User: Which surface of the Bacteroidota Cupin 2 conserved barrel domain-containing protein does this 90-residue minibinder cover?

Target: MNITELHQNDKEVSAVNLFKGELGTSTAIQLKRHGTLKEHATKTPALLLCITGLVSYEDETEKEVVLEPGDFIHIVPAVKHWLYASVPSQLVLLK

Starting binder: SRLVVRVRVLEPGFRAEIIQEIPADNLIDELRGWIGKRISLNLRFKDGRPASFSGIVIEVRHPAEFTTVFMVVLDDDGEEVAVAVSFLPQ

The predicted pose of the binder on its target:
């Protein structure tokens, strides 16, 4: 199976469950080219991992990071953040 | 007014940046005024190697909540490349 197959491709941004374990979850996130994930925050610590594409991360603490495939960032609980994909991108959010 | 900005070319495998000054009062308005015009940038890769990038600005995107403004540039090879422009808050 490929993570691209999980999405319906009719949305600028798509988030679907990838895996639910006993202690945590992972979410597959797809951004179309020039897609924007608007203001988000997590209740728990999370890790955002870029699988394909190129995604700009920015948060309310003025942190700015560009994620290439294999790059990841820790998302601090309750910190508002935003994503922009300059090319079609696939990410995984781990909680 | 002079805005000090970080300009980054966002292309897989070719990510380079430069710090420069833009004589403008409002970044978004200035960059929107560049639509249809050719730009040329002399940048550096993370390891310090020189890079150049040029093309025609075809769109300006300012996603809600971002402090960064993104230009969509049609480069000299005909590819659409995003160029990120962000303030340096110093």
């Amino acid at each position: 199976m490929n993570i691209t197959e999980l999405h319906q491709n009719d949305k600028e941004v798509s988030a679907v469950n990838l895996f639910k374990g006993e202690l945590g979850t992972s979410t597959a996130i797809q951004l179309k080219r020039h897609g924007t994930l608007k203001e988000h925050a997590t209740k728990t610590p999370a890790l955002l991992l870029c699988i394909t594409g190129l995604v700009s991360y920015e948060d309310e603490t003025e942190k700015e990071v560009v994620l290439e495939p294999g790059d990841f960032i820790h998302i601090v609980p309750a910190v508002k953040h935003w994503l922009y994909a300059s090319v079609p991108s696939q990410l995984v959010l781990l909680k | 007014s002079r805005l000090v900005v970080r300009v980054r070319v966002l292309e897989p495998g070719f990510r380079a940046e430069i710090i420069q000054e833009i004589p403008a009062d409002n970044l978004i308005d200035e960059l929107r005024g560049w639509i249809g015009k050719r730009i040329s940038l002399n940048l550096r890769f993370k390891d310090g190697r020189p890079a150049s990038f040029s093309g025609i600005v075809i769109e300006v995107r300012h996603p809600a909540e971002f402090t960064t403004v993104f230009m969509v540039v049609l480069d000299d090879d005909g590819e659409e490349v995003a160029v990120a422009v962000s303030f340096l808050p110093q």

Expert: It covers a face of strands and adjoining loops, where the target's W82, Y84 and V66 offer nonpolar surface alongside H34 and the acidic E39, E58, E64 and E68. All structures here are modelled, and every effect on binding is predicted rather than measured.

User: What does L10Y do in the binder?

Expert: Predicted binding is weaker. This loop leucine rests against the target's V66 and S86. Tyrosine may be too bulky there, but the variant cannot be placed reliably enough to tell.

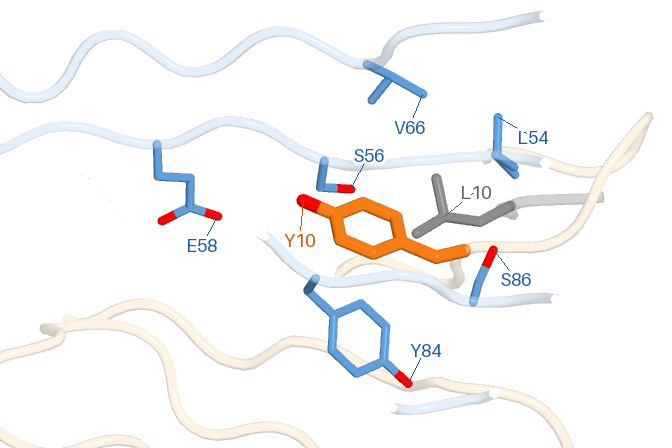
L10Y, with the old side chain gray, the new one orange, and target residues including V66 and S86 blue. The close-ups each come from a single predicted structure, whose polar contacts are dashed; some don't hold up in repeat predictions, and the text doesn't count them.

User: What about L10T, F66T and S86R together?

Expert: Computed binding drops sharply, leaving no dependable pose. The substitutions replace that same leucine, a loop phenylalanine lying against the target's E58, W82, L83 and Y84, and a strand serine hydrogen-bonded to target E64. Lost nonpolar packing is plausible, though no single substitution can be blamed.

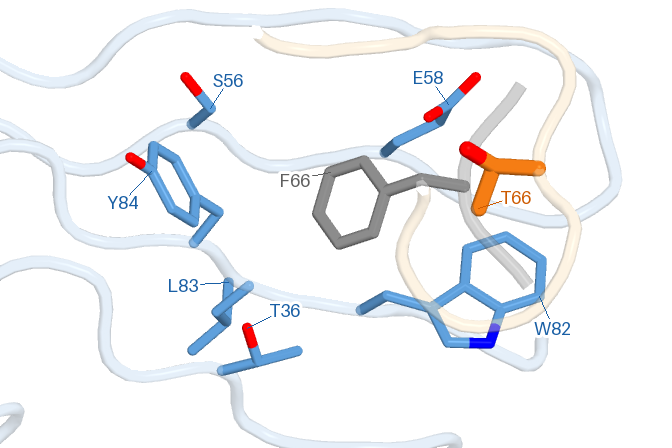
F66T, overlaid on the earlier design's pose, with target E58, W82, L83 and Y84.

User: And F66W alone?

Expert: Predicted binding is about the same. Tryptophan meets the same target residues as phenylalanine, suggesting that either aromatic ring suits this patch. Added contacts from binder R61 and A82 bring no clear benefit, so F66 stays.

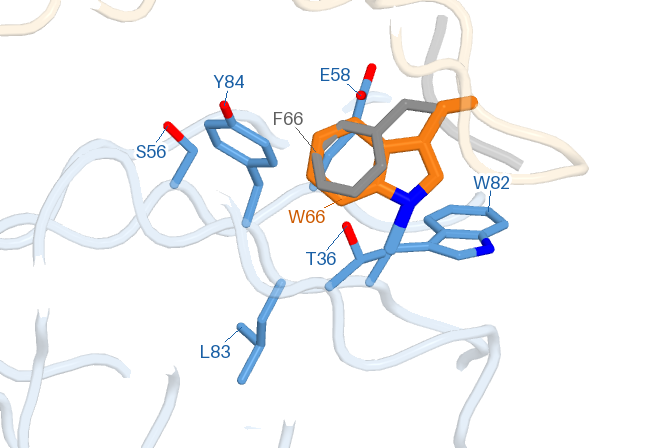
F66W beside target W82, L83 and Y84.

User: How does R6V fare?

Expert: Computed binding holds steady. Arginine on the binder's first strand forms a salt bridge with target E64, whereas valine makes no lasting contact. That bridge appears dispensable, but the substitution is not kept.

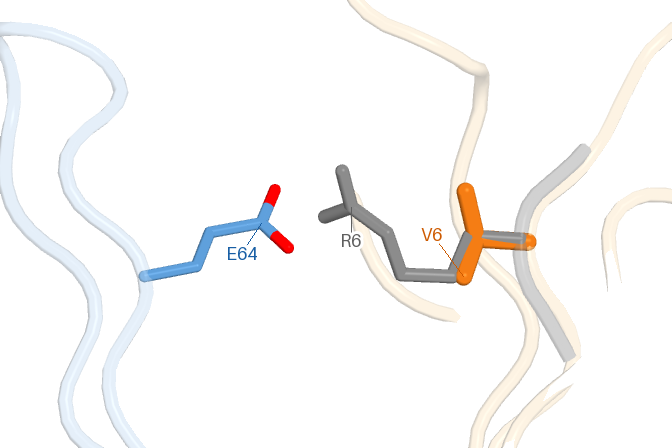
R6V with target E64.

User: What happens with F66S?

Expert: It is expected to reduce affinity. The binder's placement becomes uncertain, but a small polar serine presumably cannot cover the target's W82 and Y84 as an aromatic ring does.

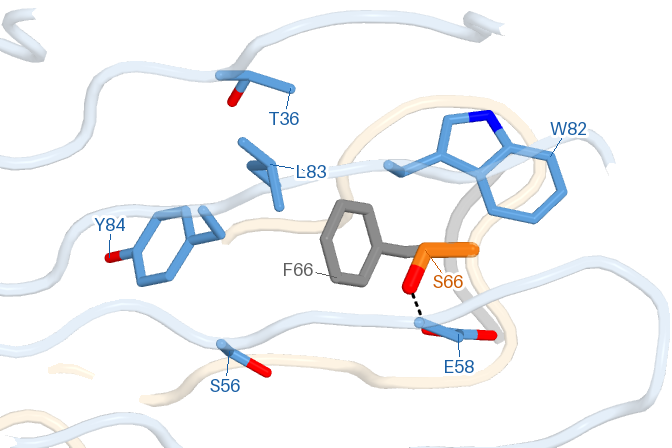
F66S with target E58, W82 and Y84.

User: And A82S?

Expert: Predicted affinity is essentially unchanged. Alanine on the binder's sixth strand touches target S86; serine keeps that contact and hydrogen-bonds to target Y84. Meanwhile, binder R15 loses its hydrogen bond to the target's V66 backbone.

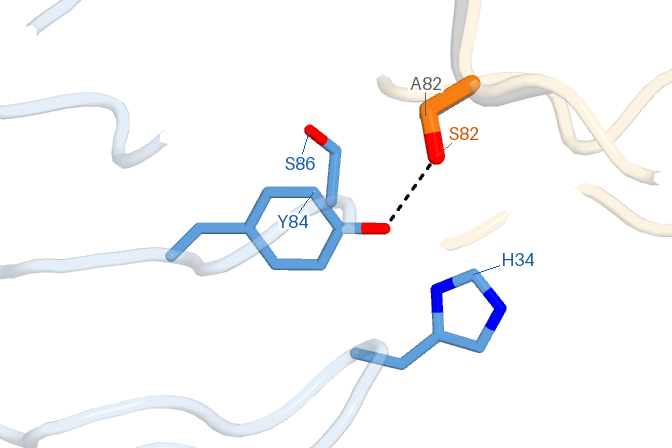
A82S among target H34, Y84 and S86.

User: What about combining R15E, R61N and F70L?

Expert: Predicted binding is far weaker, with no trustworthy bound arrangement. Originally, the binder's loop residue R15 pairs with target E68, while its strand residues R61 and F70 lie against target H34 and the S56/Y84 patch, respectively. Charge repulsion from E68 and loss of the aromatic ring could both contribute.

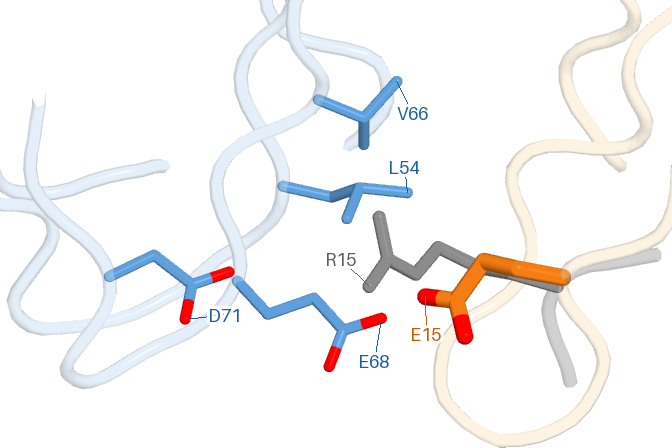
R15E with target V66, E68 and D71.

User: And R61N by itself?

Expert: Computed binding hardly moves, although asparagine gives up the contact with target H34. This points toward R15E, F70L or the combination as the source of the preceding loss. The start remains the best design so far.

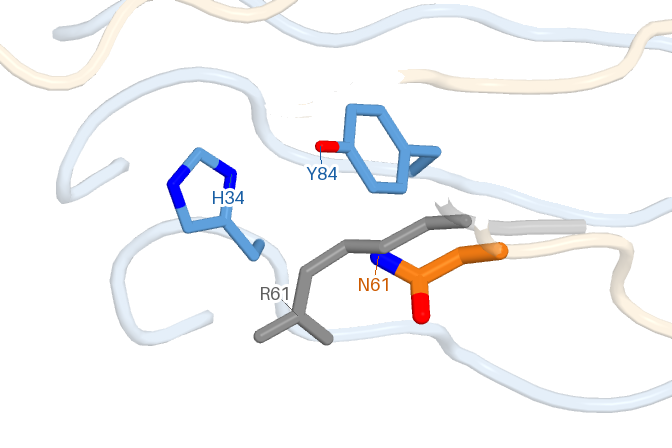
R61N with target H34 and Y84.

User: What does A82D do?

Expert: It is predicted to strengthen binding greatly, giving the best design so far. Aspartate retains alanine's packing against target S86 and hydrogen-bonds to the target's H34, Y84 and S86. A carboxylate can accept from several donors at once, which may explain why it achieves more than serine. Other contacts shift too: binder P63 moves from target T36 to Y84, and binder F66 reaches target S56.

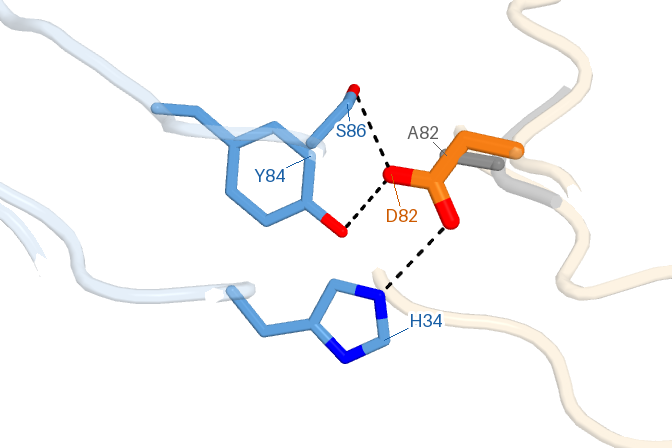
A82D among target H34, Y84 and S86.

User: With D82 in place, what about T68R?

Expert: The modelled interface deteriorates. This loop threonine hydrogen-bonds to target E58 through both backbone and side chain. Arginine trades those bonds for salt bridges with target E58 and E64 and a bond to the target's Y57 backbone. Threonine's close polar fit seems to matter more than added charge.

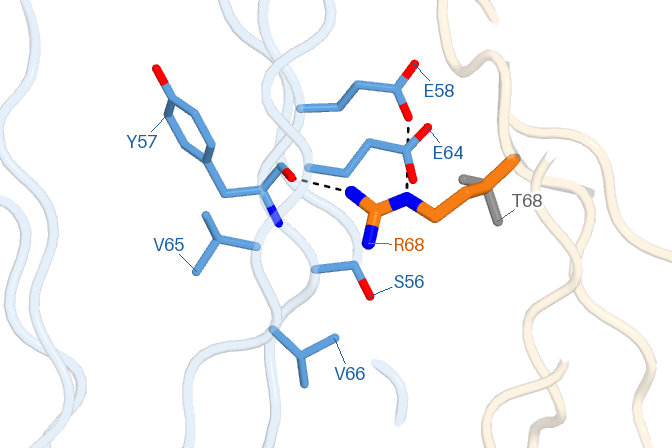
T68R with target Y57, E58 and E64.

User: And E80W?

Expert: Computed binding goes down. Glutamate on the sixth strand forms a salt bridge with target R33, while tryptophan offers only a backbone hydrogen bond. Losing the charge pair is the likely cost, and E80 stays.

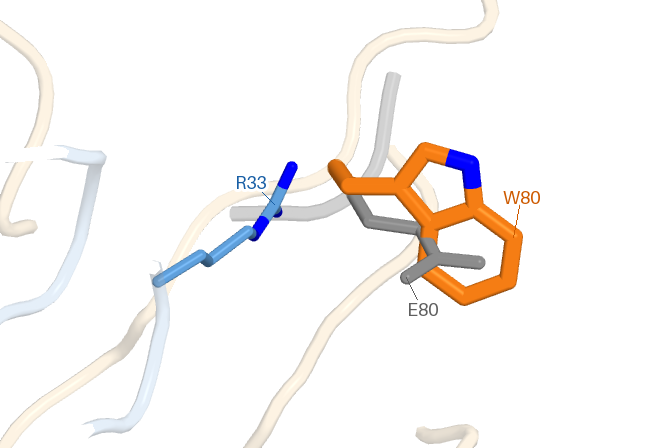
E80W with target R33.

User: How does T67R fare?

Expert: It is expected to enhance affinity and is carried forward. The loop keeps its backbone hydrogen bond to target E58. Threonine's side-chain bonds to target E58 and E64 give way to a salt bridge with E64 and packing against target E62. A long, positive side chain seems well suited to this acidic cluster.

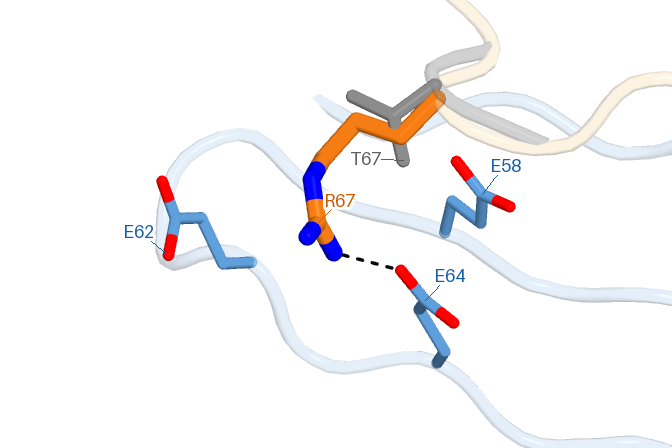
T67R with target E58, E62 and E64.

User: What about E11K?

Expert: Predicted binding is stronger, so K11 joins D82 and R67 in the best design so far. Either loop residue only grazes target L54, so the contacts do not explain the gain. Longer-range attraction to the acidic surface is one possibility.

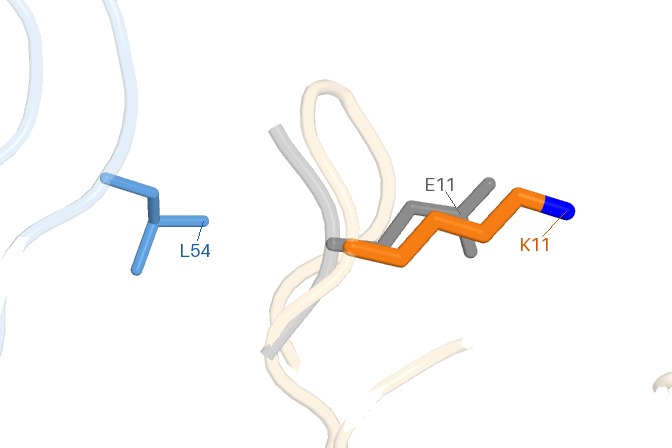
E11K with target L54.

User: And R15K, E65R and F66M together?

Expert: They are predicted to weaken binding and are not retained. Lysine preserves the bridge to target E68 but loses packing against target V66. Arginine still touches target W82 and adds a bridge to target E39, while methionine misses the target's S56 and L83. Reduced packing may outweigh the new charge pair, though the effects cannot be separated.

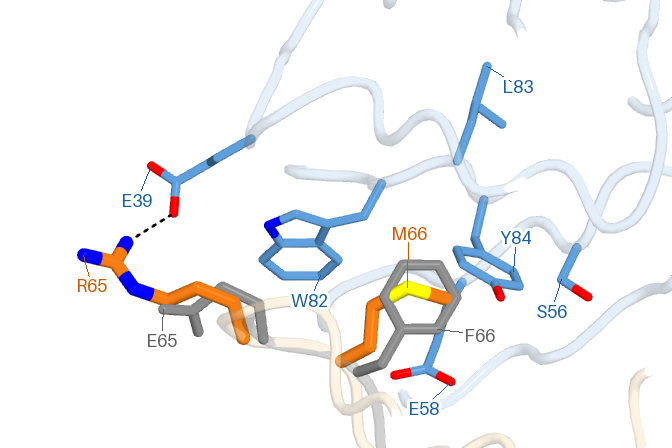
F66M and E65R with target E39, S56, W82, L83 and Y84.

User: What does the binder's S86R do alone?

Expert: Computed binding stays level, so serine remains. It only brushes target E64, whereas arginine bridges to target E58 and E64. Binder R6 also gains a bridge to E64, but binder R67 loses its own, suggesting that the arginines compete for one partner.

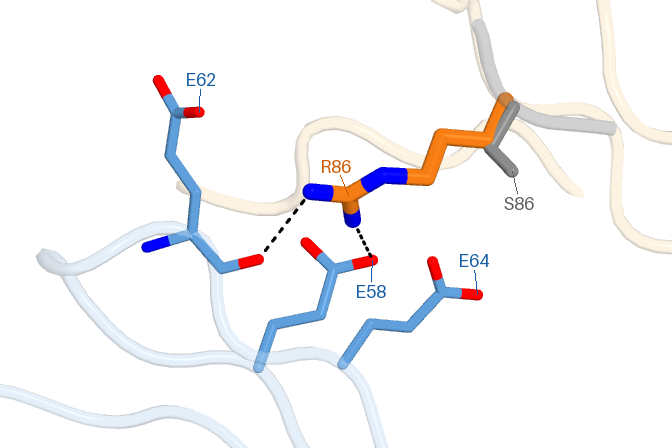
Binder S86R with target E58, E62 and E64.

User: What about R15L, E65S and F87P?

Expert: The modelled interface improves, and all three are kept. Leucine lies against target V66 and E68 without arginine's salt bridge. Serine keeps glutamate's contact with target W82, adds a backbone hydrogen bond to it, and bonds to target E39, perhaps also easing charge repulsion. Proline on the sixth strand grazes target E64, where phenylalanine had no persistent contact. Elsewhere, binder R67 gains a bridge to target E58, and binder R8 shifts from target E64 to V66. No substitution can take the credit alone.

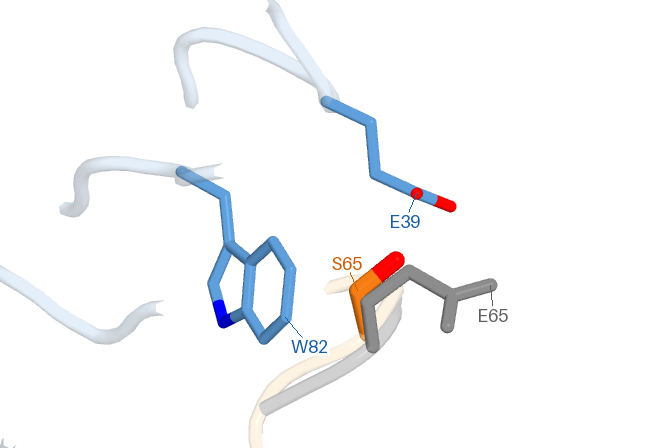
E65S with target E39 and W82.

User: Which design is best overall?

Expert: The one carrying E11K, R15L, E65S, T67R, A82D and F87P. Its predicted binding is far stronger than the start's, and its interface is modelled with confidence.

Final binder: SRLVVRVRVLKPGFLAEIIQEIPADNLIDELRGWIGKRISLNLRFKDGRPASFSGIVIEVRHPASFRTVFMVVLDDDGEEVDVAVSPLPQ

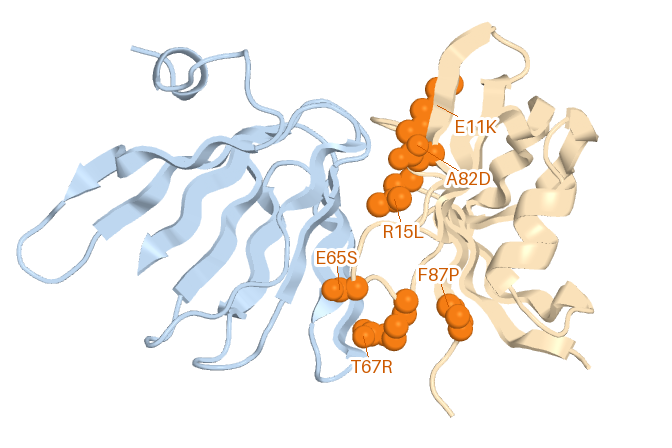
The whole final complex, with the target pale blue, the binder pale orange, and side chains that differ from the start as orange spheres.

User: So what does this target want from a binder?

Expert: The predictions favor aspartate at binder position 82, accepting hydrogen bonds from the target's H34, Y84 and S86, and an aromatic ring at 66 against target W82 and Y84. Facing the target's E58 and E64, they favor arginine at binder position 67 but threonine at 68. Binder position 80 prefers glutamate, opposite target R33, and position 10 prefers leucine, against target V66, with lysine next door at 11. Support for the binder's L15, S65, F70 and P87 comes only from combined substitutions.

The predictions argue against a small polar residue at binder position 66, tyrosine at 10, arginine at 68 and tryptophan at 80. Even on this acidic face, extra salt bridges bring no computed gain at 68 or 86, where they displace bonds the binder already makes.